Designing a helical minibinder against a cupin type-2 domain-containing protein

The target, a cupin type-2 domain-containing protein, has the sequence: MSPALPEPGAPRPEPVRTRVTNLYEGLLRDVTGDHGGTGTIRAHRAYPGAGAGAPVAFIDLVVLPPGTSIGPHQHADDEETYVILSGRGRMTLDGEEFTVRAGDVVPNRPHGEHGLANDGDEDITLLVFEVGPLGGAG

The starting binder, 68 residues long, has the sequence: GPLSPMAQMLIIIIAIVAAMAERAKKKLKKAKKKGASKKEIKKAKKRYEDLERTLDRLYEELEYRLNQ

In silico complex, binder last:
């Protein structure tokens, strides 16, 4: 006897596990003038979020070629963290500028203003993830 | 008690970066085994070391968040 209550309109298998997400094989897409920044960066949303009940908004893989930037911008109640995997750049955080490099983990607090510019001669590669506010499940 | 959403995410990110570091470690070992150039080996070593440093910093951030 199947224990599943009769499932008239039972949810179809969720797509979460029909395909494996891979950061290394993700398809980067061009984004020009991101948040008013300079040039074309490349990004891939490797994890689009789990949906209801999970406050995690996304995990993105981002590549900033030399001379490009993510323009300074502000978030609401969510917290966005940059994890620098390679390269070095100039971070703007709440009106201050400082250098970031591989190994740096930069939490950007809610309502903070932040941006990242590649003033070096190599690509910056980073992971960006965002955690929404309590009760922000969508 | 239950982990905060930020701590849960950091655990996931740590797993991702740890996998990247393991892959970089294997690439370094392969480069040394095949007798790759000094430049190639140095580049593979830097990549591996950068990922290990990132992983260490992620663990530090997780510890900070767990002690909030």

The site lies mostly on the target's β-strands. Binder helix 1 lays Met6, Met9 and Ile13 on a hydrophobic patch around target Ile59, Phe129 and Val131. Helix 2 follows the more polar stretch from target Arg101 to Val105, which offers charges and backbone groups, and reaches target Glu79 near its end. All structures and outcomes here are computed, and none is confirmed by experiment. Each mutant is made from, and compared with, the best design so far, called the working design.

1. M9L+L51F+R53W makes predicted binding much weaker. In the starting design, binder Met9 rests on target Val56, Ile59, Phe129 and Val131, while binder Arg53 forms a salt bridge with target Asp104 and a hydrogen bond to the Ala102 backbone. Binder Leu51 only grazes target Leu85. Tryptophan cannot replace the salt bridge, and branched leucine may fit less well than flexible methionine, but the mutant has no reliable placement in which to check either idea.

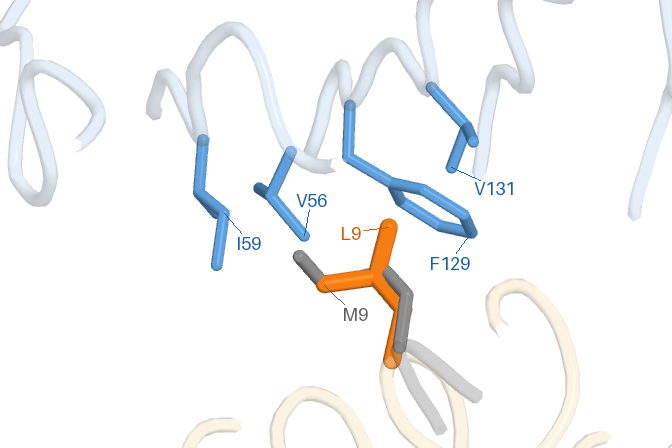
M9L is shown with target Val56, Ile59, Phe129 and Val131, the old side chain in gray, the new one in orange and the target residues in blue. Throughout, dashed lines are the polar contacts of just the one model drawn; only those that persist from model to model count as bonds in the text.

2. R47M+R57F+E61R, all on helix 2, gives a far poorer predicted binder, whose position on the target is uncertain. Binder Arg47 has no stable contact beforehand, and Glu61 just brushes target Pro107. Binder Arg57, however, pairs with target Asp104 and lies against Val105. Losing its polar tip is a plausible cost, though the three changes cannot be separated.

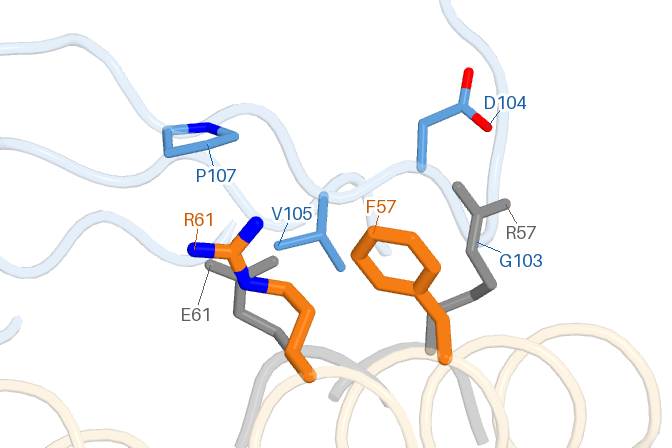
R57F and E61R are shown beside target Gly103, Asp104, Val105 and Pro107.

3. With M9S+I13V+L51V, predicted affinity falls, and no dependable binding mode emerges. All three side chains shrink, including those of binder Met9 and Ile13, which both cover target Ile59 and Phe129. Small, polar serine is the likeliest problem, since it would leave much of this hydrophobic surface unfilled. The starting sequence remains the working design.

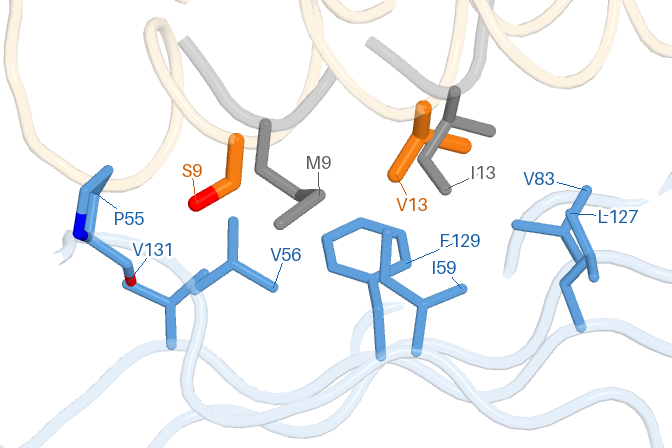
M9S and I13V appear with target residues including Val56, Ile59, Phe129 and Val131.

4. I12D+I13V+T54S makes predicted binding much stronger. Binder Asp12 has no steady contact where isoleucine grazed target Ile59, and binder Val13 keeps the packing on target Ile59 and Phe129. Binder Ser54 retains threonine's hydrogen bond to the target Gly103 backbone but drops the one to Ile84. The binder shifts, so that its Met9 trades target Val56 for Ala57 and Phe58, and its Leu58 leaves target Val83. Slightly smaller side chains may let the helices settle better, although no single change can take the credit. All three are carried forward.

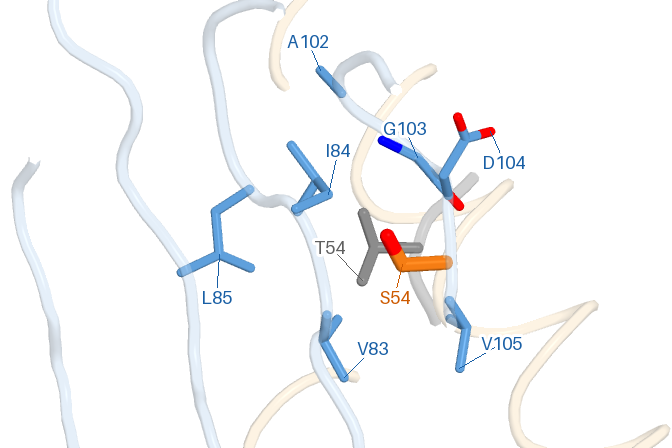
T54S is shown among target Val83 to Leu85 and Ala102 to Val105.

5. R53S is predicted to be strongly deleterious. Binder Arg53 bonds to the target Ala102 backbone, lies against Gly103 and pairs with Asp104, whereas serine scarcely reaches Gly103. The binder moves, regaining contacts with target Val83 and Ile84 but losing the one with Phe58. This single change suggests that arginine's reach and bonding are worth more than any repulsion from nearby target Arg101.

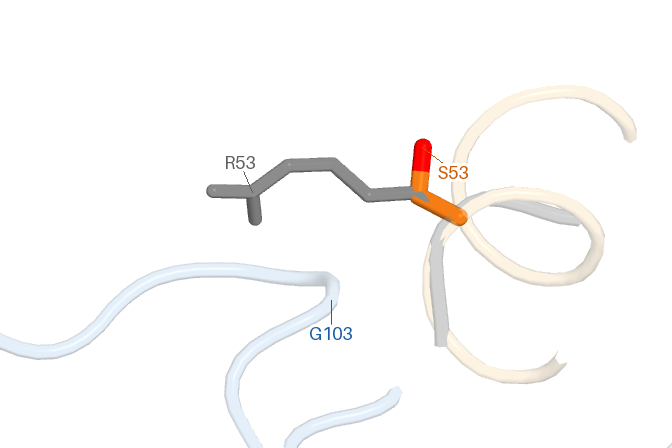
R53S is shown near target Gly103, with the old binder laid onto the new pose.

6. M9Q+R57D+E61N underperforms badly in silico and cannot be placed with confidence. Glutamine puts a polar amide where binder Met9 meets target Ala57, Phe58, Ile59, Phe129 and Val131. Aspartate replaces binder Arg57, which rests on target Val105, with a short acid that target Asp104 may repel. Either seems more costly than altering binder Glu61, which only skims target Pro107.

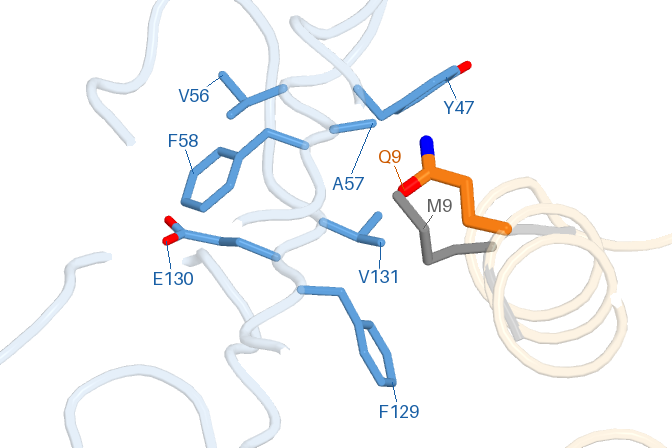
M9Q is overlaid on the earlier pose, near target Tyr47, Ala57, Phe58, Phe129 and Val131.

7. For L10I+R53W+R57E, predicted affinity falls sharply, leaving no well-defined complex. In the working design, binder Leu10 touches target Phe129, and binder Arg53 and Arg57 lie along target Ala102 to Val105. Removing both positive charges and adding a negative one probably suits target Asp104 poorly. Any effect of isoleucine's different branching is hidden among the other changes.

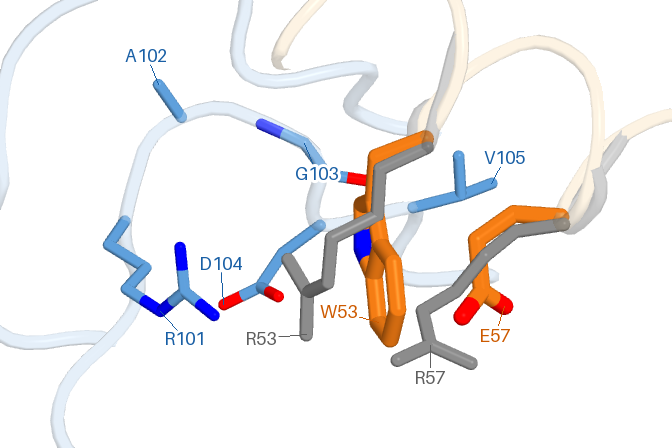
R53W and R57E are overlaid on the earlier pose, beside target Arg101 to Val105.

8. R23N is predicted to be about neutral. Neither arginine nor asparagine at this helix 1 position makes a lasting contact with the target, which probably explains why the loss of length and charge matters little. The change is not kept.

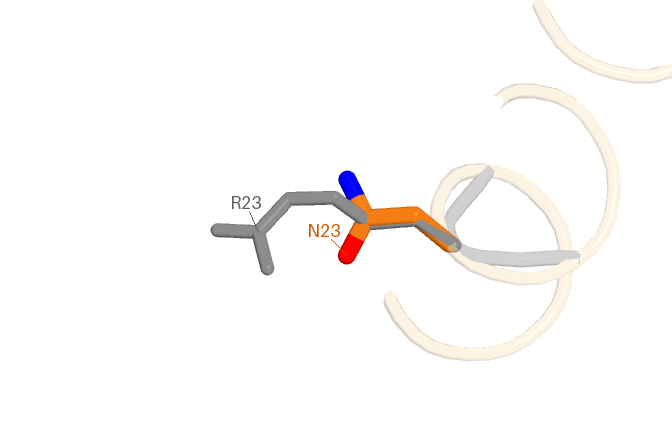
R23N is shown with the old binder laid onto the new pose and no target residue close enough to draw.

9. R57Q yields a better predicted binder. Like arginine, binder Gln57 lies against target Val105, but it adds hydrogen bonds to the backbone of target Gly103 and Val105. An amide can both donate and accept hydrogen bonds, which probably suits the exposed backbone of a strand better than arginine's donor-only tip. Binder Asp50 also gains a salt bridge with target Arg101. This mutant becomes the working design.

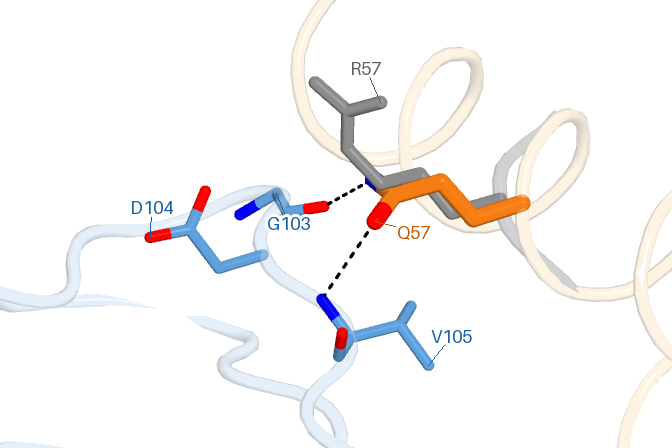
R57Q is shown alongside target Gly103, Asp104 and Val105.

10. With K46D+R53Q+L58F, predicted binding is far weaker, and the binder's placement becomes unreliable. Replacing binder Lys46 removes a like charge near target Arg101, which might be expected to help. However, glutamine cannot keep the salt bridge from binder Arg53 to target Asp104, and phenylalanine may be too bulky where binder Leu58 fits against target Val105 and Phe129.

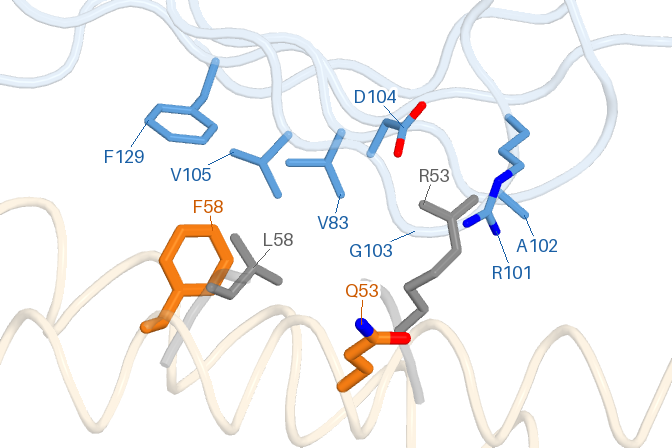
R53Q and L58F appear with target Val83, Arg101 to Val105 and Phe129.

11. Q8V+R53Q+S54H is predicted to be highly deleterious, and no trustworthy complex results. Binder Gln8 has no regular partner on the target, so suspicion falls on helix 2. The charge of binder Arg53 is again lost, and a histidine ring may crowd the place where binder Ser54 bonds to the target Gly103 backbone.

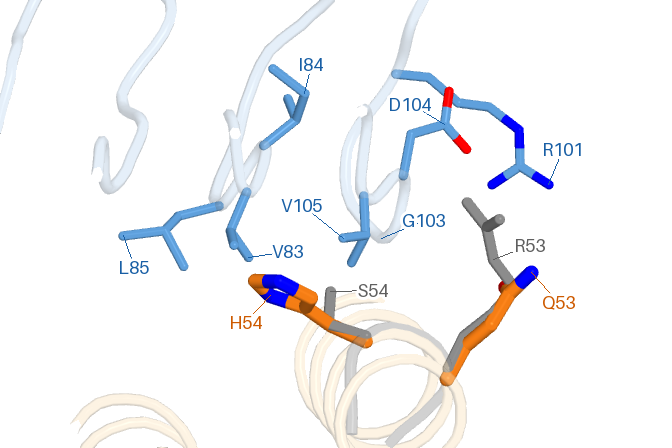
S54H and R53Q are overlaid on the earlier pose, near target Val83 to Leu85 and Gly103 to Val105.

12. E49K+L55F+R65Y outperforms the working design in silico. Binder Arg65 forms a salt bridge with target Glu79 but also sits near the positive target Arg109. Neutral Tyr65 hydrogen-bonds to the same glutamate and may relieve that repulsion, although binder Glu61 now lies near target Glu79 too. Binder positions 49 and 55 make no steady target contact before or after. Tyrosine thus offers the clearest explanation, but its effect is not isolated. All three changes join the working design.

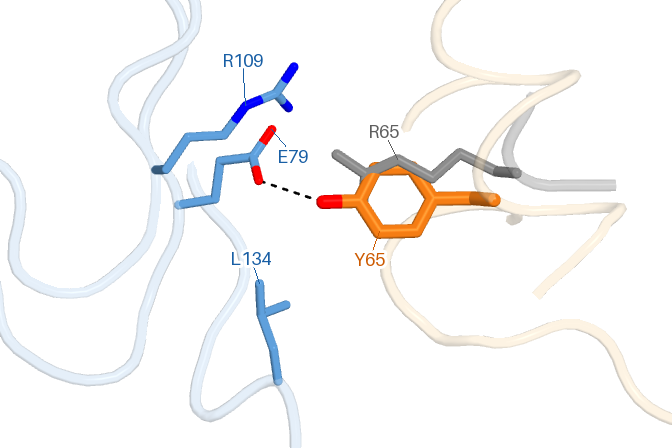
R65Y is shown with target Glu79, Arg109 and Leu134.

13. L10M causes predicted affinity to fall steeply. Binder Leu10, on helix 1, rests against target Phe129, and with methionine there the binder has no convincing position. Both residues are hydrophobic, so leucine's compact, branched shape may matter, but the contact alone does not explain so large an effect.

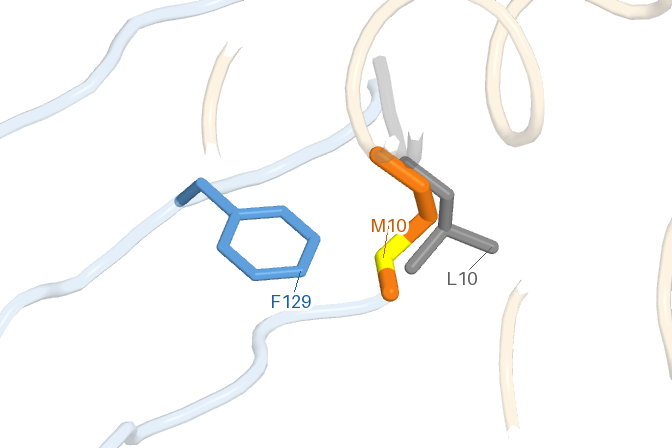
L10M is shown next to target Phe129.

14. Q57N produces a much poorer predicted binder. Asparagine carries the same amide on a chain one methylene shorter. It still bonds to the target Gly103 backbone and touches Val105, but loses the hydrogen bond to the Val105 backbone. The binder shifts, and new contacts from its Glu61 to target Pro107 and its Tyr65 to target Arg109 do not compensate. Glutamine's length appears to be what lets the amide span both backbone sites.

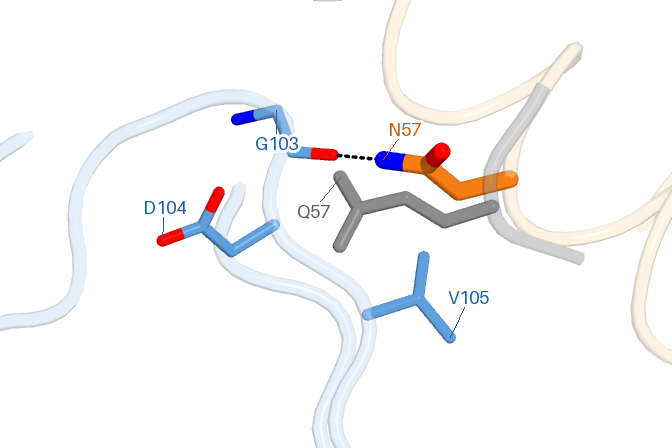
Q57N is shown beside target Gly103, Asp104 and Val105.

15. D12R+S54A+E61F underperforms by a wide margin in silico. Binder Asp12, which by now touches target Val16, becomes an arginine lying on target Tyr47. Binder Phe61 removes a like charge near target Glu79 and packs against Val105 and Pro107. Binder Ala54, however, has no hydroxyl for the target Gly103 backbone. As the pose shifts, binder Arg47, Gln57 and Tyr65 also lose hydrogen bonds to target Leu85, Val105 and Glu79, respectively. The added packing apparently cannot replace these polar contacts.

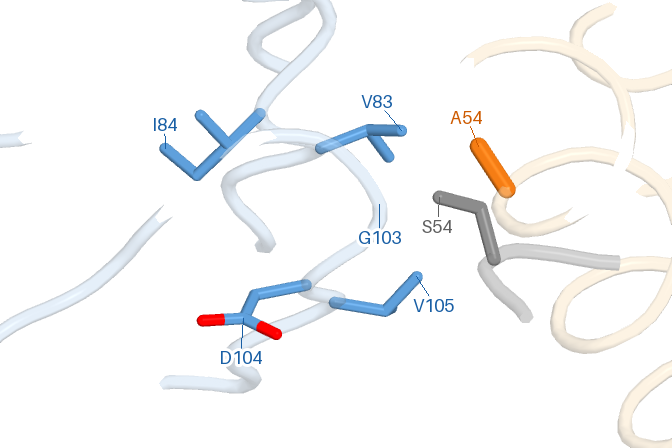
S54A appears with target Val83, Ile84 and Gly103 to Val105.

16. After E61D, predicted binding is much weaker, with no reliable arrangement of the two chains. Binder Glu61 lies near the like-charged target Glu79, and aspartate keeps that charge on a shorter side chain. Aspartate is also less favorable in helices and might unsettle helix 2, but the contacts give no clear explanation.

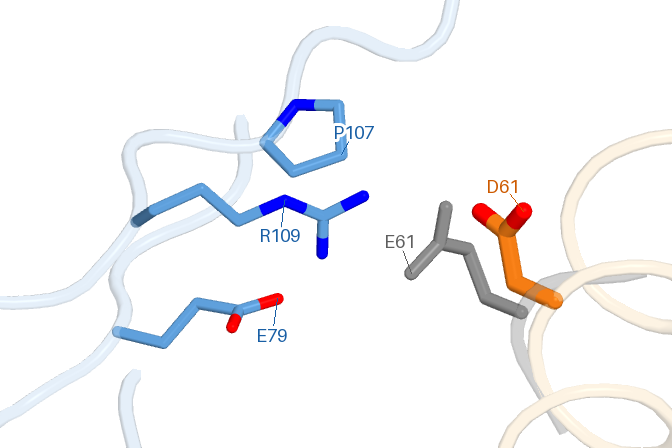
E61D is overlaid on the earlier pose, near target Glu79, Pro107 and Arg109.

17. M6I+M9L+D50W is predicted to be severely deleterious and leaves the binding mode unresolved. In the working design, binder Met6 lies on target Glu79 and Val131, and binder Met9 spreads across the hydrophobic patch, including target Tyr47. Branched replacements may follow this surface less well. Tryptophan also removes the salt bridge between binder Asp50 and target Arg101, so either helix could be responsible.

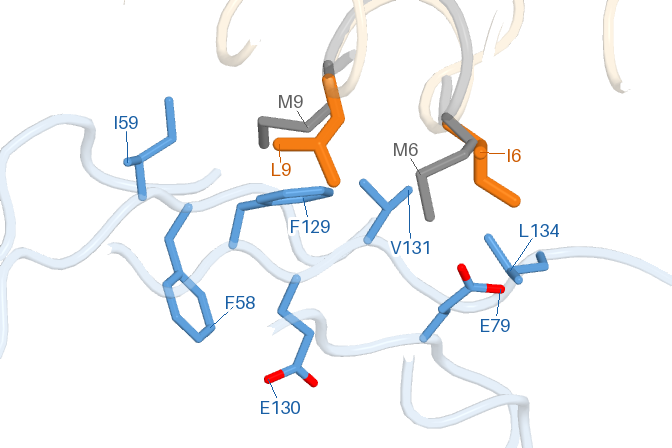
M9L and M6I are overlaid on the earlier pose, near target Phe58, Ile59, Glu79, Phe129 and Val131.

The best design overall is mutant 12, a far better predicted binder than the start, with a confidently modelled interface. It carries I12D+I13V+E49K+T54S+L55F+R57Q+R65Y, and its sequence is: GPLSPMAQMLIDVIAIVAAMAERAKKKLKKAKKKGASKKEIKKAKKRYKDLERSFDQLYEELEYYLNQ

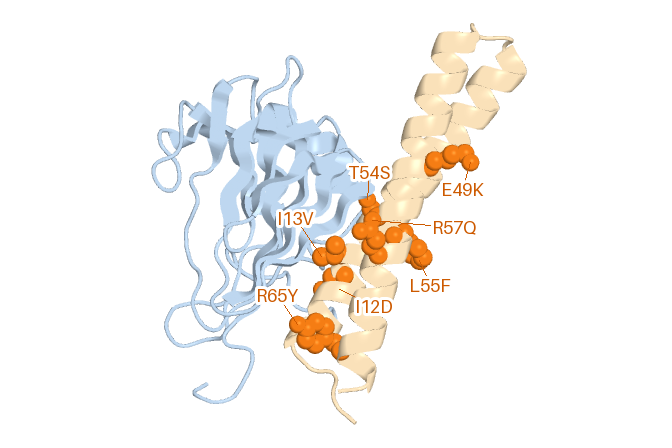
The whole final complex is shown with the target in pale blue, the binder in pale orange and the side chains that differ from the start as orange spheres.

On helix 1, the predictions favor a closely fitted hydrophobic face. Binder Met6, Met9, Leu10 and Val13 cover the patch around target Ile59, Phe129 and Val131, with flexible Met9 reaching most widely. Hydrophobicity alone seems insufficient, since methionine is a poor substitute for Leu10. Every mutant that replaces Met9 fares worse, though each carries other changes too.

On helix 2, the predictions favor polar side chains of the proper reach along target Arg101 to Val105. Single changes support binder Arg53, which engages target Asp104 and the Ala102 backbone, and binder Gln57, which bridges the backbone of target Gly103 and Val105. Combined changes give more tentative support to an acid at binder position 50 facing target Arg101, a small hydroxyl at 54 facing target Gly103, leucine at 58 against target Val105 and Phe129, and tyrosine at 65 facing target Glu79.

The predictions argue against shortening the side chains at binder positions 53, 57 and 61 of this design. Less directly, they also disfavor polar residues at 9, acids at 57, bulky rings at 53, 54 or 58, and extra packing gained at the expense of hydrogen bonds to the target's backbone.